A tyrosine on a helical face of the target, an antirestriction protein from Vibrio, is the landmark of this binding site. Its broad aromatic ring offers a surface to pack against, and its hydroxyl offers a hydrogen bond. Facing it is a minibinder of 72 residues that presents mainly β-strands.

Target sequence: MITASIVPVQERFSFYPSITPNYQYLEQAVYHFSDRFITDYSGGYWEFVTLDNGGKFAYPEMGESVAVNNAYNCASASLSKEAAGICIWLIMLSNCAISAYHHGNSAELESLSEHHVLLMDYAREHAEWESIALVID

Starting binder: MPRNARKLGSARVIYEDENGNERELRVLVFQDEDGIPVFFEDNREIRAEPSEYEVEVYEEDGEVVYVVRRRR

Predicted complex (target, then binder):
């Protein structure tokens, strides 16, 4: 069983850089997909989460019934805020990996690939896995 | 609407390397501009050209599996 831990405030500055040196576009992609796919998303605080398998994700501080609508596959689900974050992060990681591939950045691509695998392992154990799987498909 | 292999996603890949050894890894698999499955191992691109490889895709316990074998 994979265990999730909230990143302490004093460690938040290293959260995105630990994924890749060119991390700023990852964060912008998170906000972009949240604006497009999360109903009533209006920004706000994000909790950062580390997994004991080495994976990472974040989720927005919202209510525990978050409507996520993936326009790319026409899937919709009502999810907890944590599960919505998992969905956004899986979508972000895969799209950023495509970008790294097109730019010939194999080291960044392999880092994003590893993080996607690790987060997927947690997602498959999640109580809301069926809804997560629909949204990210 | 036809169903193809998964376009992009984390998968288990079982493939035959140049030495004939079966290797197994867990990576993102995506398609290049020609629709050919691509994945990376140790900063090396592995591209499953249909003229050289046969690719089977199935799902096992919620995980997508690619089997990449050389054509005879």
């Amino acid at each position: 069983m994979i265990t999730a831990s909230i990143v302490p405030v004093q460690e938040r500055f290293s959260f995105y850089p630990s994924i890749t040196p060119n991390y700023q576009y990852l964060e912008q992609a998170v906000y972009h997909f949240s604006d497009r796919f999360i109903t009533d998303y209006s920004g706000g605080y994000w909790e950062f989460v580390t997994l004991d398998n080495g994976g990472k994700f974040a989720y927005p501080e919202m209510g525990e019934s978050v409507a996520v609508n993936n326009a790319y596959n026409c899937a919709s689900a009502s999810l907890s805020k944590e599960a919505a974050g998992i969905c956004i992060w899986l979508i972000m990681l895969s799209n950023c990996a495509i970008s790294a591939y097109h730019h010939g950045n194999s080291a960044e691509l392999e880092s994003l690939s590893e993080h996607h695998v690790l987060l997927m392992d947690y997602a498959r154990e999640h109580a809301e896995w069926e809804s997560i799987a629909l949204v990210i498909d | 609407m036809p169903r193809n292999a998964r376009k992009l996603g984390s998968a288990r890949v079982i493939y035959e390397d140049e030495n004939g050894n079966e290797r197994e890894l867990r990576v993102l698999v995506f398609q290049d501009e020609d629709g050919i499955p691509v994945f990376f191992e140790d900063n090396r691109e592995i591209r499953a050209e249909p003229s050289e490889y046969e690719v089977e895709v199935y799902e096992e316990d919620g995980e997508v599996v690619y089997v990449v074998r050389r054509r005879r």

All structures and outcomes here are computed, not measured: the effect of each change is inferred from how a predictive model rates the interface.

The tyrosine is the target's Tyr101, and in the starting design the binder's Phe30, Val38, Phe40 and Glu45 gather around it. The rest of the site lies between Ser94 and Arg124. Throughout, residues numbered 94 or higher belong to the target, and lower numbers to the binder. Each mutant is made from the best design so far and compared with it.

## Mutant 1: N43R

Asn43, in a binder loop, makes a backbone hydrogen bond with the target's Glu110. With N43R, predicted affinity falls, and the starting design stays. The arginine keeps that bond and packs against Ser106, Ala107 and Glu110, but forms no salt bridge. These added contacts do not explain the loss.

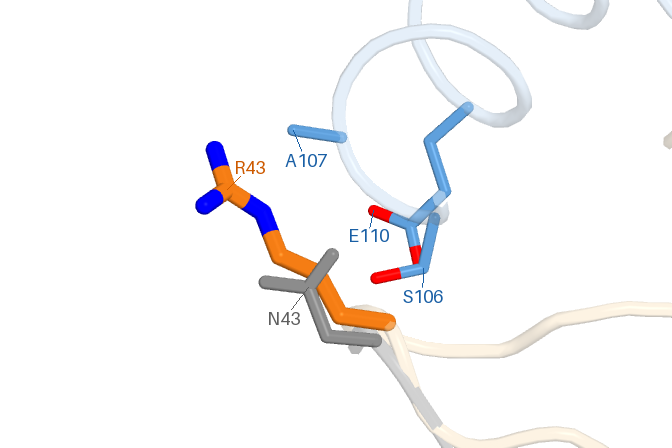
N43R beside target Ser106, Ala107 and Glu110, with the old side chain gray, the new one orange and target residues blue. The close-ups each come from a single predicted structure, whose polar contacts are dashed; the description keeps to bonds found in a majority of the models.

## Mutant 2: L28T

Leu28, on strand 2, packs against Ser113 and His116 and has a backbone hydrogen bond with Ser113. L28T is predicted to be very damaging, and the model cannot place the binder with confidence. Threonine is shorter, more polar and branched near the backbone, so it probably cannot cover the surface that leucine does.

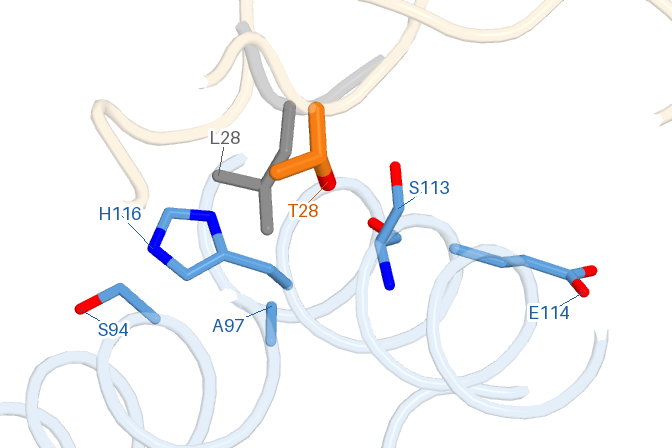
L28T laid onto the earlier design's pose, with target Ser94, Ala97, Ser113, Glu114 and His116.

## Mutant 3: S10R

Ser10, on strand 1, hydrogen-bonds to His116 and sits against Val117 and Met120. S10R is predicted to destabilize the complex severely, leaving no reliable pose. The likely cost is the serine hydroxyl, traded for a long, charged side chain beside two nonpolar target residues.

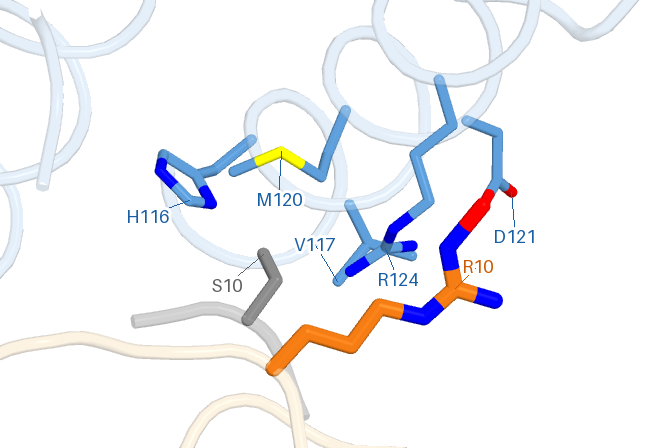
S10R with target His116, Val117, Met120, Asp121 and Arg124.

## Mutant 4: S10P

S10P puts proline in place of the same serine, the partner of His116. Predicted affinity drops sharply, and the binder's position becomes uncertain. Proline is compact, but it has neither a hydroxyl nor a backbone NH, so lost hydrogen bonding is a plausible cause.

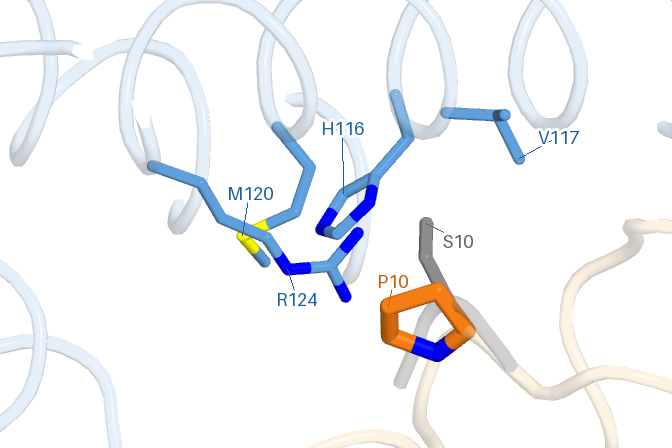
S10P with target His116, Val117, Met120 and Arg124.

## Mutant 5: D42E

The loop residue Asp42 only grazes Glu110, and D42E lengthens it by one methylene while keeping its charge. The change is predicted to be highly damaging, with no dependable pose. So faint a contact cannot account for this, though a longer acid might approach Glu110 too closely or alter the loop.

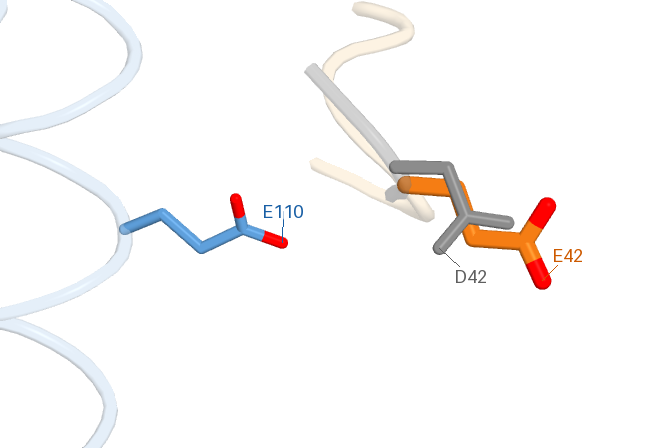
D42E near target Glu110.

## Mutant 6: E63Y

Glu63, on strand 6, rests against Arg124 at one end of the site. E63Y lowers predicted affinity, and no trustworthy arrangement of the complex emerges. Although tyrosine can stack on arginine, the change removes a negative charge near a positive one, which may matter more.

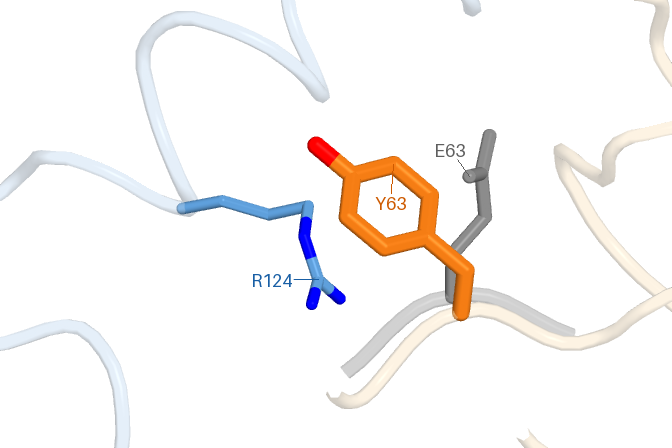
E63Y near target Arg124.

## Mutant 7: F30Y

Phe30, on strand 2, packs against Tyr101 and Leu109. F30Y adds only a hydroxyl to its ring. The complex is predicted to be strongly destabilized, and the binder is not placed reliably. A hydroxyl in greasy surroundings needs both room and a hydrogen-bond partner, and it may find neither here.

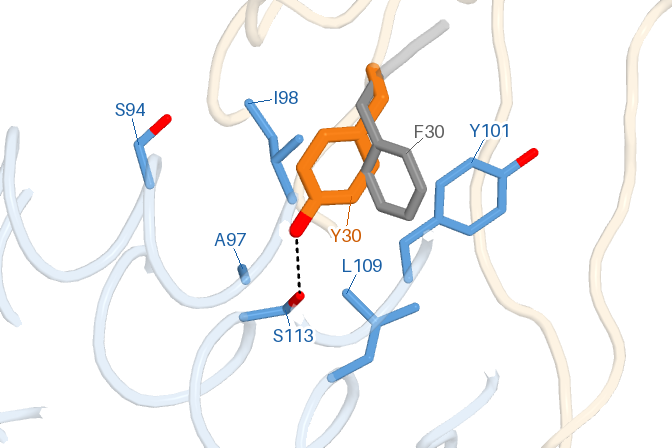
F30Y with target Ser94, Ala97, Ile98, Tyr101, Leu109 and Ser113.

## Mutant 8: E41S

Glu41, on strand 3, makes only marginal contact with Glu110. E41S is predicted to be damaging and leaves the pose in doubt. Removing one acid from beside another might seem helpful, so the contacts offer no explanation. Glu41 may instead have a role within the binder.

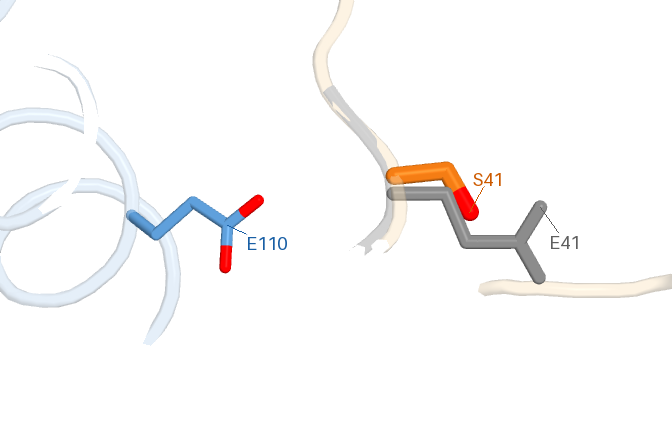
E41S near target Glu110.

## Mutant 9: S10L

S10L offers a hydrophobic side chain to Val117 and Met120, where Ser10 packs while bonding to His116. Predicted affinity falls steeply, and the model settles on no convincing pose. Like arginine and proline, leucine lacks the hydroxyl, which suggests that nonpolar packing cannot stand in for the bond to His116.

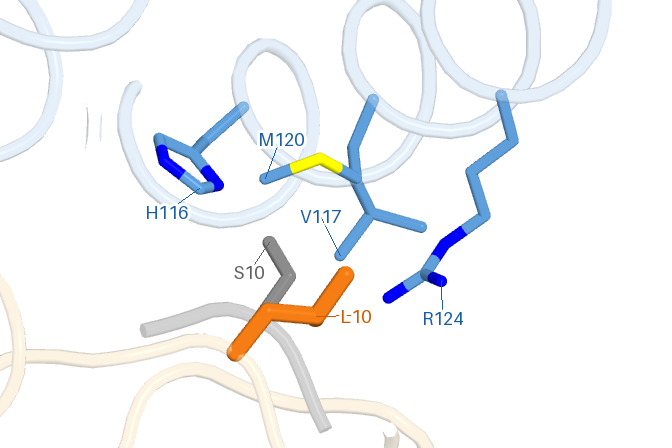
S10L with target His116, Val117, Met120 and Arg124.

## Mutant 10: F40Y

Phe40, on strand 3, lies across Tyr101, Ser106, Leu109 and Glu110. F40Y is predicted to destabilize the complex, whose geometry becomes uncertain. The penalty is milder than at position 30, but the cause may be similar: a polar tip on a ring whose job is packing. The starting design is still the best design so far.

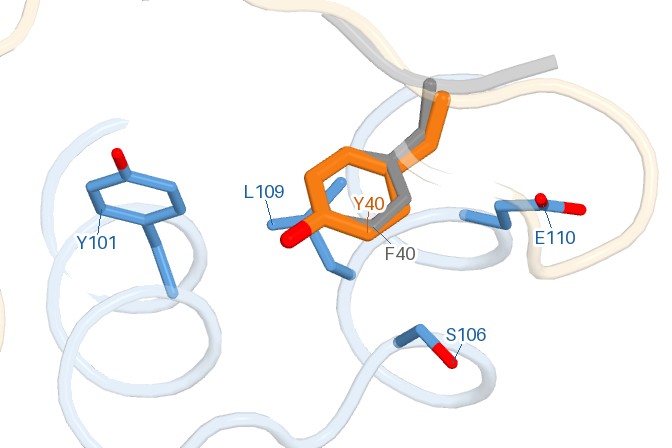
F40Y with target Tyr101, Ser106, Leu109 and Glu110.

## Mutant 11: K7T

Lys7, on strand 1, has no persistent contact with the target. K7T is predicted to be advantageous and is carried forward. Thr7 packs against Ser94 and Ile98, while elsewhere Val38 loses contact with Tyr101 and Phe40 with Ser106, hinting that the binder shifts. Threonine favors β-strands, and its short, partly nonpolar side chain probably suits a serine and an isoleucine better than flexible, charged lysine does.

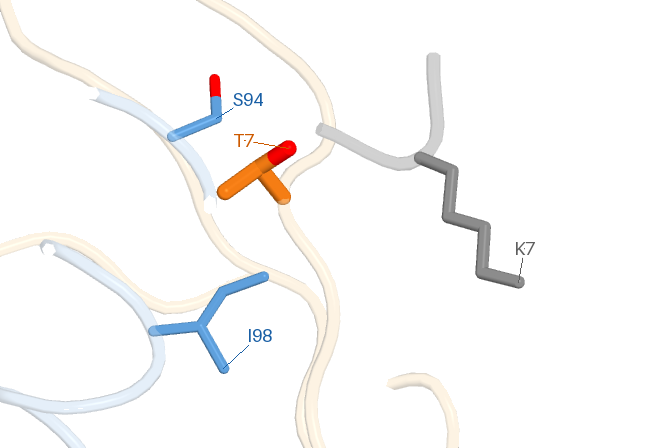
K7T with target Ser94 and Ile98, the old binder laid onto the new pose.

## Mutant 12: S10P

In the design carrying Thr7, Ser10 hydrogen-bonds to His116 and to the backbone of Val117, and packs against Val117 and Met120. S10P lowers predicted affinity here too, though less drastically than before, and is not kept. Pro10 packs against His116, Val117 and Met120, and Asn43 gains a hydrogen bond to the Ala107 backbone. Proline can therefore fit in the model, but the hydrogen bonds at position 10 are gone, again pointing to the hydroxyl.

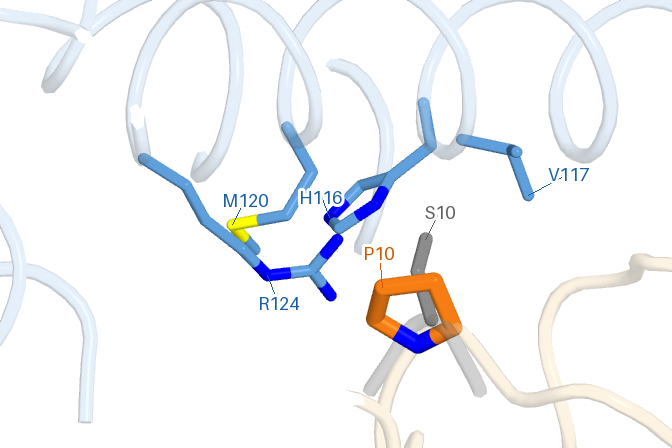
S10P with target His116, Val117, Met120 and Arg124.

## Mutant 13: R26L

Arg26, on strand 2, packs against Val117 and forms a salt bridge with Asp121, while lying near the like-charged Arg124. R26L is predicted to be severely damaging, and the binder loses any well-defined placement. Leucine removes the possible repulsion but also the salt bridge, which appears to be worth much more.

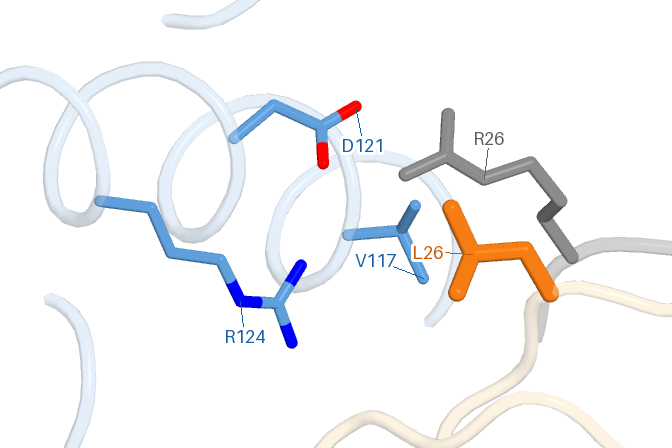
R26L with target Val117, Asp121 and Arg124.

## Mutant 14: E41Q

E41Q keeps the shape of Glu41, which just brushes Glu110, and removes its charge. Predicted affinity falls. Gln41 touches Glu110 just as lightly, but the neighboring Phe40 no longer packs on that residue. Any effect is probably indirect, and since serine also fares poorly, the charge may matter.

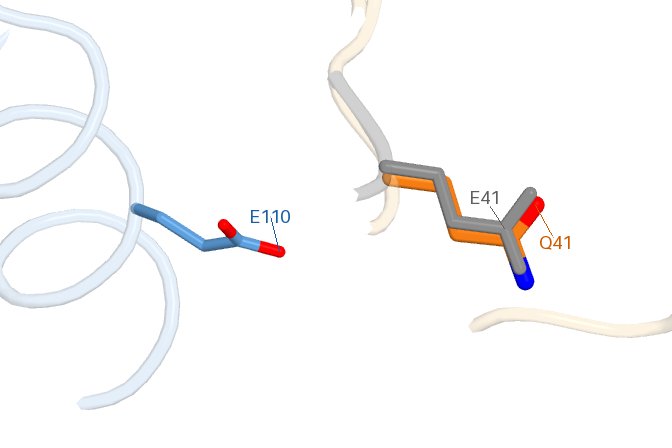
E41Q near target Glu110.

## Mutant 15: N43R

With Thr7 present, Asn43 packs against Ser106 as well as making its backbone hydrogen bond with Glu110. N43R is now predicted to stabilize the complex, and it joins K7T in the best design so far. Arg43 keeps the backbone bond, packs against Ser106 and Ala107, and forms a salt bridge with Glu110.

That bridge is absent in mutant 1, whose sequence differs only at position 7. Thr7 may seat the binder so that the charges can pair. The value of a change can thus depend on a residue far away in the sequence.

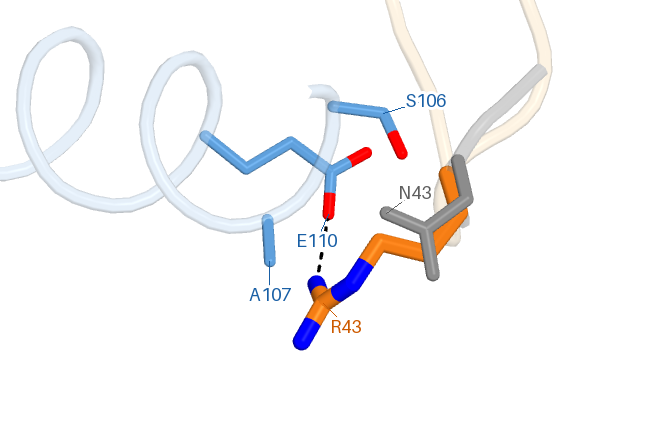
N43R with target Ser106, Ala107 and Glu110.

## Mutant 16: E41M

E41M replaces Glu41, still at the fringe of Glu110, with a flexible nonpolar side chain. Predicted affinity plunges, and no credible pose results. Serine, glutamine and methionine all give up the negative charge and all fare worse, although the target contacts do not reveal why.

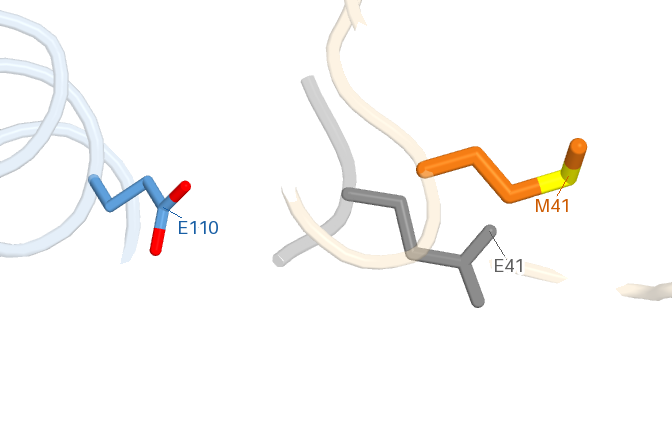
E41M near target Glu110.

## Mutant 17: A5I

Ala5, on strand 1, packs its methyl group against Tyr101. With A5I, predicted affinity rises, and the change is kept alongside K7T and N43R. Ile5 maintains the contact with Tyr101 and also reaches His102. A medium-sized aliphatic side chain that favors strands seems to fill space that alanine leaves open beside these rings.

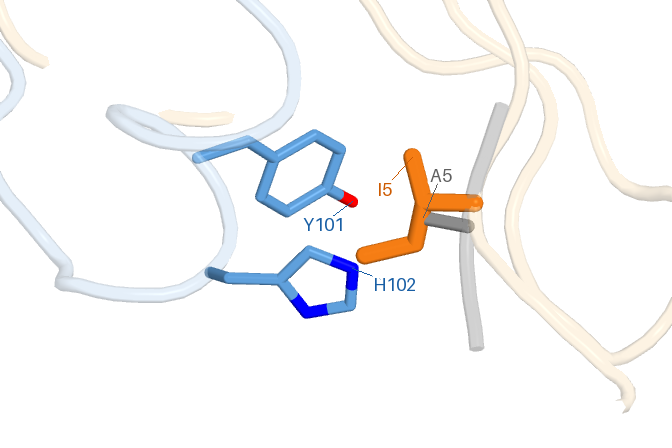
A5I with target Tyr101 and His102.

## Mutant 18: I5F

I5F puts an aromatic ring where Ile5 packs against Tyr101 and His102. It is predicted to destabilize the complex greatly, so isoleucine stays. Phe5 keeps Tyr101 but exchanges His102 for Ile98, and at the target's Glu110, packing by Phe40 gives way to packing by Arg43. The rigid ring may be the wrong size or shape, disturbing the fit beyond its own position.

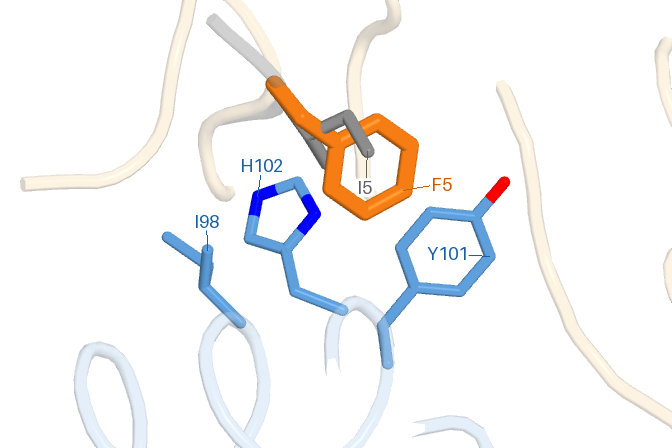
I5F with target Ile98, Tyr101 and His102.

## The resulting design

The best design overall is mutant 17, carrying A5I, K7T and N43R. Its predicted affinity is far higher than that of the starting design, and its interface is modelled with confidence.

Final binder: MPRNIRTLGSARVIYEDENGNERELRVLVFQDEDGIPVFFEDRREIRAEPSEYEVEVYEEDGEVVYVVRRRR

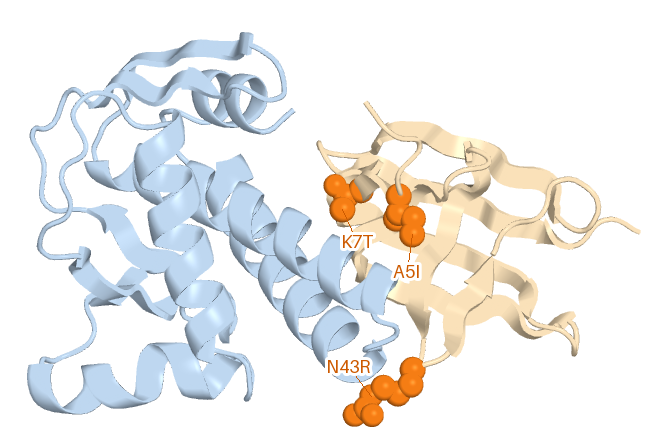
The whole final complex, with the target pale blue, the binder pale orange and the side chains that differ from the start as orange spheres.

## What this target wants

The predictions favor a largely nonpolar cluster around the target's Tyr101. The binder's Ile5, Phe30, Val38 and Phe40 all pack against it in the final model, and Glu45 adds a hydrogen bond. Phe30 also covers Ala97, Ile98 and Leu109, while Phe40 reaches Leu109 and Glu110. Both positions prefer phenylalanine to tyrosine, and position 5 prefers isoleucine to either alanine or phenylalanine.

Nearby, the predictions favor a compact threonine at position 7 against Ser94 and Ile98, and leucine at position 28 against Ser113 and His116. Position 10 does best with serine, small and able to hydrogen-bond with His116 and the Val117 backbone.

Arginines pair with the target's acids: Arg26 with Asp121, and Arg43 with Glu110, the latter predicted to help only with Thr7 in place. The binder's Glu41, Asp42 and Glu63 are best left alone, even though Glu41 and Glu63 make no firm contact in the final model.

The changes to avoid, according to these predictions, are adding hydroxyls to the packing phenylalanines, shortening Leu28 to threonine, placing a ring at position 5, and trading the polar bonds of Ser10 or Arg26 for hydrophobic bulk.